Q: Which surface of the target does this minibinder cover?

A: It covers a patch of loops, helices and a little strand on 7-carboxy-7-deazaguanine synthase (QueE) from Hyperthermus butylicus. All structures and binding effects here are computed predictions, not experimental measurements.

Q: The target sequence is: MSRSARRKTSALNTVLRVVEVFASIQGEGPFTGTYSVFVRLAGCNLRCPFCDTRYAWSLEAGKPLGVEELVEEIARYEPSLVVITGGEPLLQRHPLNSLVEGLESLGLRVQLETNGILPAPARDEQLWRVYHVVSPKDVPVRVPGAKLHPSWVDYARATGRAWFKFLVANEQHVREVAEYVAKLGIPRSRVYIMPLTPEKLDMKELLELHSRIASLAVKWRLNFSPRLHLLVQLP

The starting binder is: GSLEELFEEFYEITYEMLEHIYKAMEAAKRGDEETAKKHIEEALKLSEKLLEIARKAGSPELEKLARHLHETIKEMKEAFEKGDFERAIELMWEIIETVFEIIDIIES

Here is the predicted structure of the unmutated complex.
Amino acid sequence: MSRSARRKTSALNTVLRVVEVFASIQGEGPFTGTYSVFVRLAGCNLRCPFCDTRYAWSLEAGKPLGVEELVEEIARYEPSLVVITGGEPLLQRHPLNSLVEGLESLGLRVQLETNGILPAPARDEQLWRVYHVVSPKDVPVRVPGAKLHPSWVDYARATGRAWFKFLVANEQHVREVAEYVAKLGIPRSRVYIMPLTPEKLDMKELLELHSRIASLAVKWRLNFSPRLHLLVQLP
Amino acid sequence: GSLEELFEEFYEITYEMLEHIYKAMEAAKRGDEETAKKHIEEALKLSEKLLEIARKAGSPELEKLARHLHETIKEMKEAFEKGDFERAIELMWEIIETVFEIIDIIES
């Protein structure tokens, strides 16, 4: 192999701090039901009390993996979708753009999950072209420090590649979401409401909560997101 | 001017600084030296503001981290001037790790 080939590899050879890579079904949002590979990046800028991935909060929870090695690992799963999640993936933004470049070169479809505190992708970033599910944590759940960056609304309008997903427990929460998205100018077609699930629900309670929130989604003319992986007991 | 307001301002400036670091890295990757320099200079200015806020908050831990950010960004500027992109990646990770230390302190 030539020195030129080694140099090109070195220029793309950065690392990500990765907690886990696994195959499952995307259980939430617009791509619900898709056979997916999940890449969970370490480190989060929030400490949500309802977080079910607290093990990803610390950057130290992640192992350094080279971007090229990670692309090869993901490709072996033959995914229909690559879901980049975490923690908060945008805290590793530069190496994340390198991962997206590698995945796109293989024709893989990518979706990012973000709490929206850091700004939306710029036009010159690889992240500009991927799908984003933005989960603001300021309304209705009021996590401290969780302020949606306004660039996400502009990005969604310009590209059509972002959706907004809100955790709700009841109709008062849905009303708050409706007011919030109206104030920000987010169209209902881009808005998902999803059940805020307490940690210790049995299957009957989980189904009942899903039924209640789905009924509210219909009533308020919003999209409904299940937590399908919980219903079918997948990771 | 409560401590909560100072910490919120510290967060906002930290994230703005980090955004400029990432924009500098992306510009340097594509060979746009002028844009990379512009963003690294903005990141330097923001790191100086972090020092001021850390002192107002009376937090020696945040002041130490803000000083480390400032020094690391200066080294990154030098790396860009030398065209040493591999060094810039190392320094970017040092900045990212420092940002997570800041988050841990404020959220604890």

How do they meet?

A: On binder helix 1, Tyr15 hydrogen-bonds to target Asn45, Tyr22 to target Leu91's backbone, and Met25 rests against target His94. On helix 4, Trp93 and Phe100 supply aromatic packing, while Glu97 and Asp104 form salt bridges with target Arg17 and Arg47, respectively. Each mutant is compared with the parent sequence, the best binder so far.

Q: What happens with tyrosine 11 to leucine plus glutamate 97 to tyrosine?

A: Predicted binding is greatly reduced. In the parent, Tyr11 has no stable contact, while Glu97 pairs with target Arg17. Losing that charge may matter, but the mutant cannot be placed reliably, and neither swap is isolated.

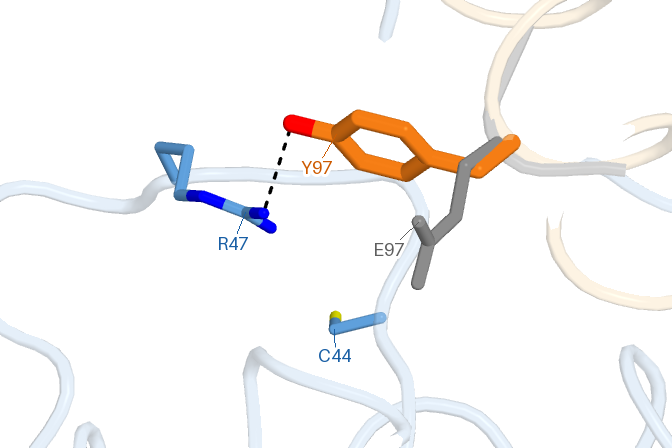
Glutamate 97 to tyrosine near target Cys44 and Arg47 (blue), with the old side chain (gray) overlaid on the new pose and its side chain (orange). Throughout, dashed lines are the polar contacts of just the one model drawn; the text counts only contacts that most of the models share.

Q: And tyrosine 11 to leucine with tryptophan 93 to phenylalanine?

A: This mutant is expected to be a much weaker binder. Trp93 lies against target Val15, Arg17 and Gln92, which a smaller ring may cover poorly. However, the new pose is uncertain, and Leu11 could share the blame.

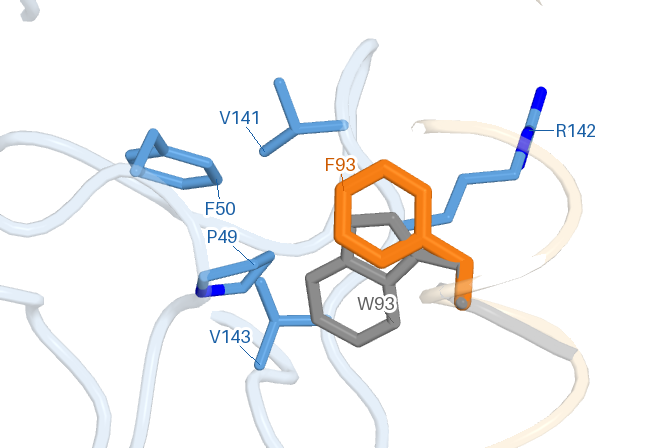
Tryptophan 93 to phenylalanine, overlaid in the new pose, with target Pro49, Phe50 and Arg142.

Q: What about methionine 25 to serine alone?

A: Predicted affinity is far lower, and no dependable pose emerges. Serine is probably too short and polar to replace methionine's packing against target His94.

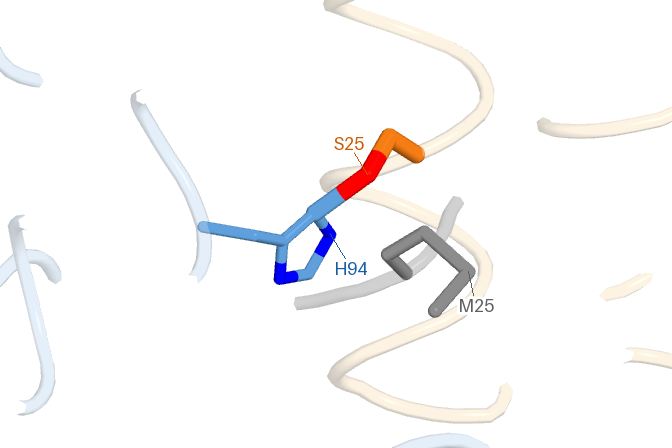
Methionine 25 to serine, with target His94.

Q: How does tyrosine 11 to leucine fare with glutamate 107 to asparagine?

A: Predicted binding is greatly improved, and this becomes the parent sequence. The contacts do not explain why: position 11 still has no lasting partner, and Asn107 leans on target Arg47 just as glutamate does.

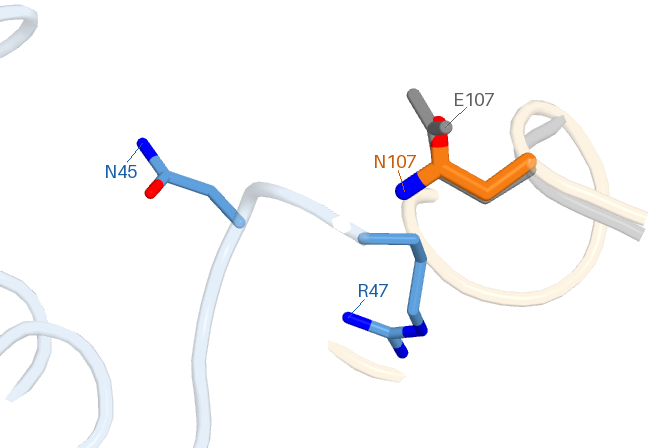
Glutamate 107 to asparagine, with target Asn45 and Arg47.

Q: What of glutamate 19 to tryptophan with asparagine 107 to glutamate?

A: Predicted affinity is much lower. The parent's Glu19 touches target Pro119 and forms a salt bridge with Arg93, which tryptophan cannot make. Without a trustworthy pose, either that loss or the returning Glu107 could be responsible.

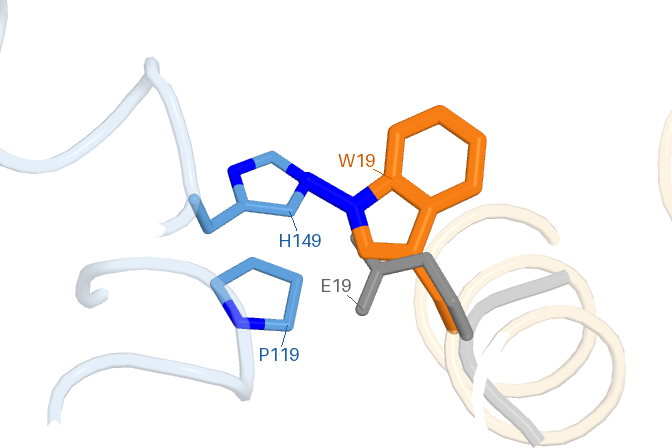
Glutamate 19 to tryptophan, overlaid in the new pose, with target Pro119 and His149.

Q: And glutamate 26 to glutamine with isoleucine 89 to threonine?

A: Predicted binding is essentially unchanged, so the parent stays. Position 26 moves its hydrogen bond from target His94 to the Asp124 backbone. Thr89 settles against target Leu12 and Asn13, and binder Glu86 bonds to nearby target backbone. Lost packing on target Pro95 and Cys44 may offset these gains.

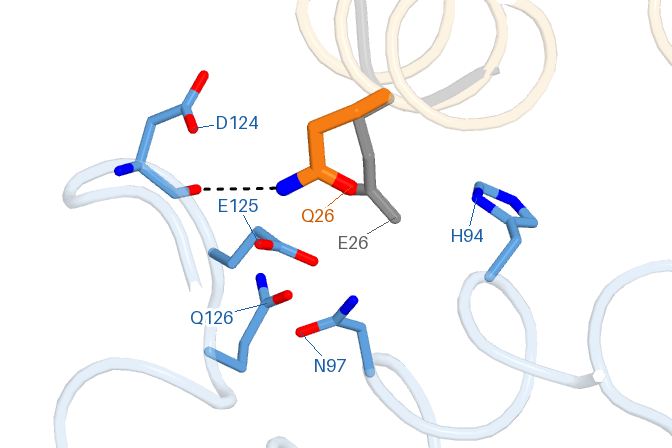
Glutamate 26 to glutamine, with target His94 and Asp124.

Q: Suppose the swaps are leucine 11 to glutamine, phenylalanine 100 to leucine and asparagine 107 to tyrosine?

A: Predicted affinity is slightly higher, and all three carry forward. Tyr107 keeps the contact with target Arg47, adds Leu46 and Pro144, and hydrogen-bonds to the Pro144 backbone. Gln11 grazes the same loops. Leu100 retains target Cys44 and Leu59 but gives up Gly43 and Leu91. The binder also shifts and loses the Glu97 salt bridge, so no single swap earns the credit.

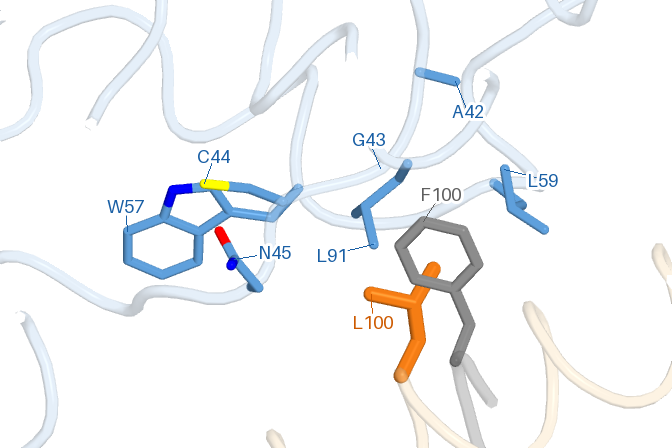
Phenylalanine 100 to leucine, with target Gly43, Cys44, Leu59 and Leu91.

Q: What does lysine 23 to arginine do?

A: It leaves predicted affinity about the same and is not kept. Unlike lysine, Arg23 forms a salt bridge with target Asp124. Some packing elsewhere is lost, including binder Tyr22 against target Leu91, perhaps cancelling the benefit.

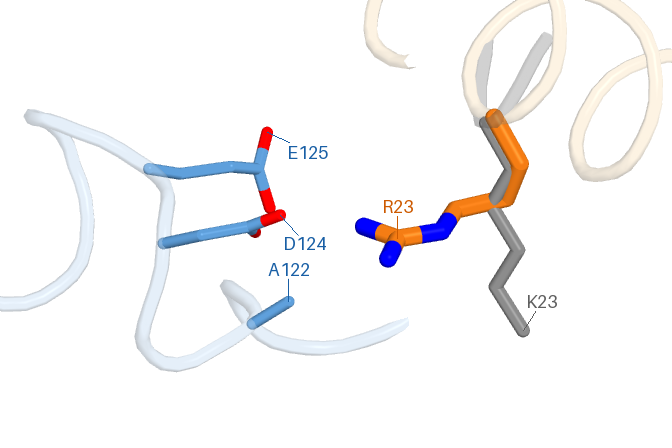
Lysine 23 to arginine, with target Ala122, Asp124 and Glu125.

Q: How about glutamine 11 to leucine, leucine 100 to tryptophan and tyrosine 107 to glutamate?

A: Predicted binding is sharply reduced. The mutant has no reliable placement, so its contacts are unknown. It removes the tyrosine that holds target Leu46, Arg47 and Pro144, and adds bulk where Leu100 meets target Cys44 and Leu59; these effects cannot be separated here.

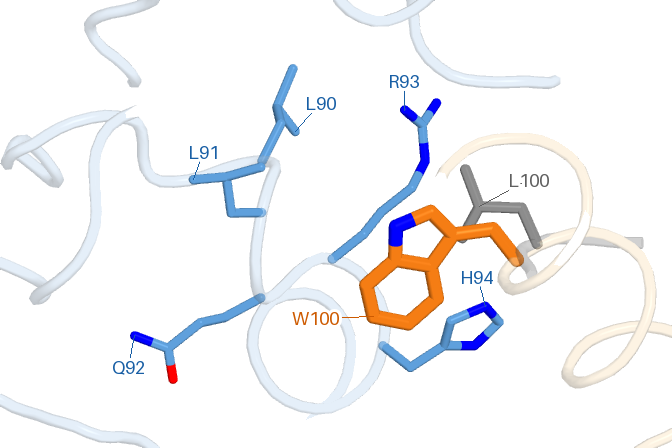
Leucine 100 to tryptophan, overlaid in the new pose, with target Leu90 through His94.

Q: And glutamine 11 to leucine, leucine 100 to phenylalanine and tyrosine 107 to tryptophan?

A: This is expected to be a slightly weaker binder. Phe100 regains target Gly43 and Leu91, but Leu11 loses glutamine's light contacts. Trp107 hydrogen-bonds to the backbone of target Asn45 instead of Pro144, while binder Tyr15 loses its own bond to the Asn45 backbone, possibly a poor trade.

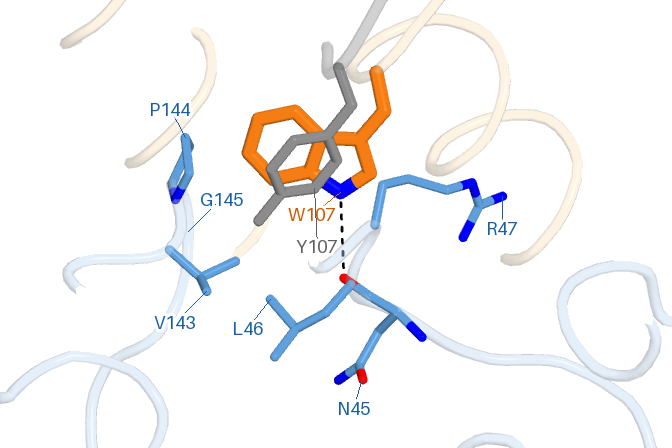
Tyrosine 107 to tryptophan, with target Asn45, Arg47 and Pro144.

Q: What comes of glutamate 19 to tyrosine, lysine 23 to arginine and glutamate 101 to arginine?

A: Predicted binding is slightly improved, making this the parent sequence. Tyr19 keeps target Pro119 and adds packing against Arg93, Arg23 pairs with target Asp124, and position 101 still lacks a steady partner. Since Arg23 alone changes little, Tyr19 is a plausible contributor, though the more positive overall charge could also matter.

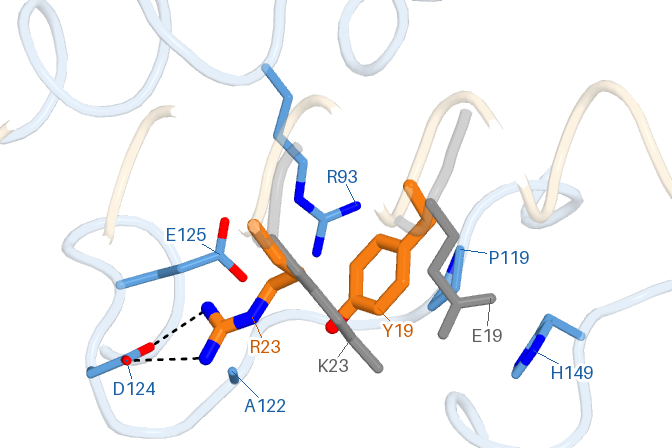
Glutamate 19 to tyrosine and lysine 23 to arginine, with target Arg93, Pro119 and Asp124.

Q: And glutamate 12 to tryptophan with tyrosine 107 to tryptophan?

A: Predicted affinity hardly moves, and the parent stands. Position 12 goes from brushing target Lys147 to resting on His149. Trp107 covers target Pro144 and Gly145 but loses Leu46, Arg47 and the backbone hydrogen bond, so gains and losses may balance.

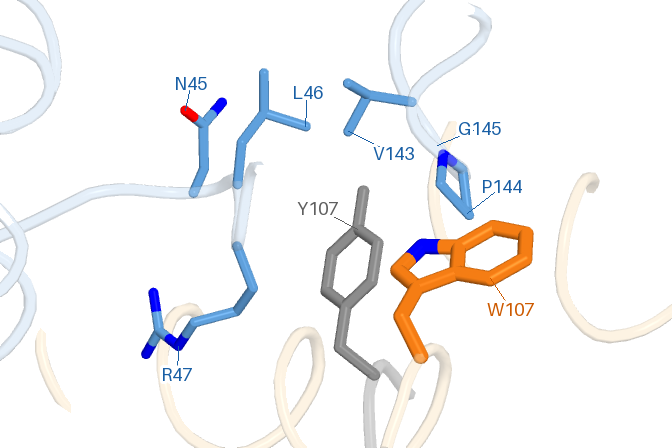
Tyrosine 107 to tryptophan, with target Leu46, Arg47, Pro144 and Gly145.

Q: What about glutamine 11 to leucine with glutamate 26 to leucine?

A: Predicted binding is effectively unchanged, and neither swap stays. Position 11 only skims the target either way. Leu26 cannot hydrogen-bond to target His94, suggesting that this bond is dispensable or offset by new ones, such as binder Arg30 to target Asp124's backbone.

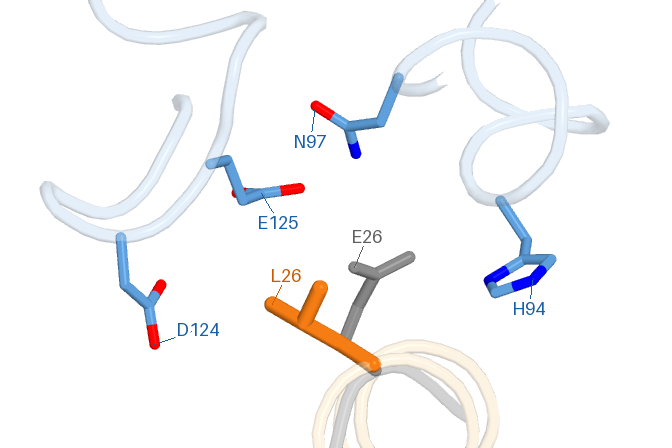
Glutamate 26 to leucine, with target His94, Asp124 and Glu125.

Q: How do tyrosine 19 to tryptophan and leucine 100 to tryptophan fare?

A: Predicted affinity is similar, so the parent remains. Trp19 covers target Arg93 and Pro119 as tyrosine does. Trp100 keeps target Leu59, exchanges Cys44 for Ser58, and hydrogen-bonds to the Trp57 backbone. This tolerance casts suspicion on Glu107 in the earlier mutants carrying these tryptophans, although their backgrounds differ.

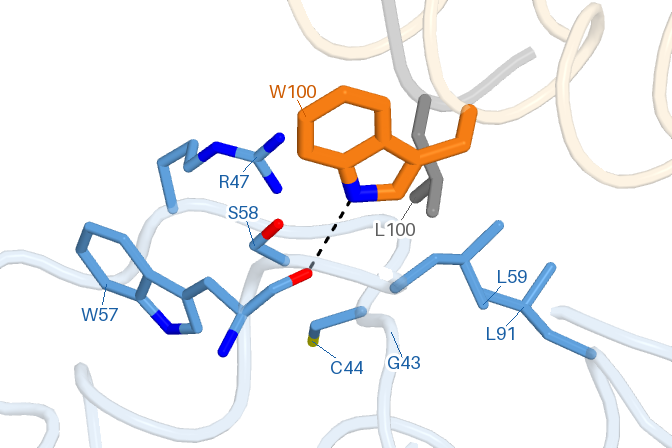
Leucine 100 to tryptophan, with target Cys44, Trp57, Ser58 and Leu59.

Q: And glutamate 26 to glutamine, isoleucine 89 to threonine and isoleucine 105 to lysine?

A: Predicted binding is about level, and none is adopted. Gln26 hydrogen-bonds to target Glu125 instead of His94, seemingly an even exchange. Thr89 loses a faint contact with target Thr14, and position 105 has no stable partner before or after.

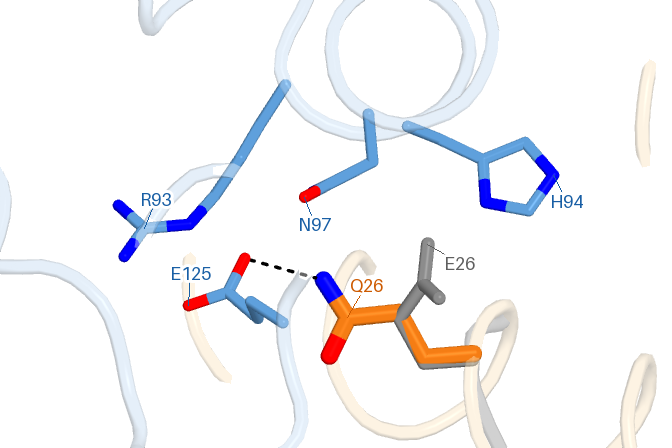
Glutamate 26 to glutamine, with target His94 and Glu125.

Q: Which design is best overall?

A: The parent carrying Gln11, Tyr19, Arg23, Leu100, Arg101 and Tyr107 is expected to be a much stronger binder than the start, and its interface is modelled with confidence. Its sequence is: GSLEELFEEFQEITYEMLYHIYRAMEAAKRGDEETAKKHIEEALKLSEKLLEIARKAGSPELEKLARHLHETIKEMKEAFEKGDFERAIELMWEIIETVLRIIDIIYS

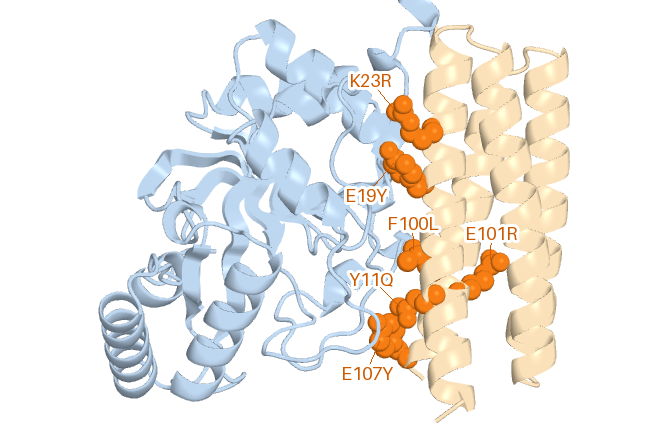
The final complex, with the target pale blue, the binder pale orange and side chains that differ from the start as orange spheres.

Q: What does this target want from a binder?

A: On helix 1, the predictions favor methionine at 25 against target His94 and an aromatic ring at 19 over target Arg93 and Pro119. Binder Tyr15 and Tyr22, never varied, combine packing with backbone hydrogen bonds, while Arg23 and Arg30 complement target Asp124.

On helix 4, they favor keeping Trp93 and Glu97, though that evidence comes from paired swaps, and the unvaried Asp104 pairs with target Arg47. Position 100 accepts hydrophobic side chains of several sizes, and 107 suits tyrosine or tryptophan against target Pro144.

Binder position 26 is tolerant, and an extra contact need not raise predicted affinity. The predictions argue against serine at 25 and, less directly, phenylalanine at 93, tyrosine at 97 and glutamate at 107.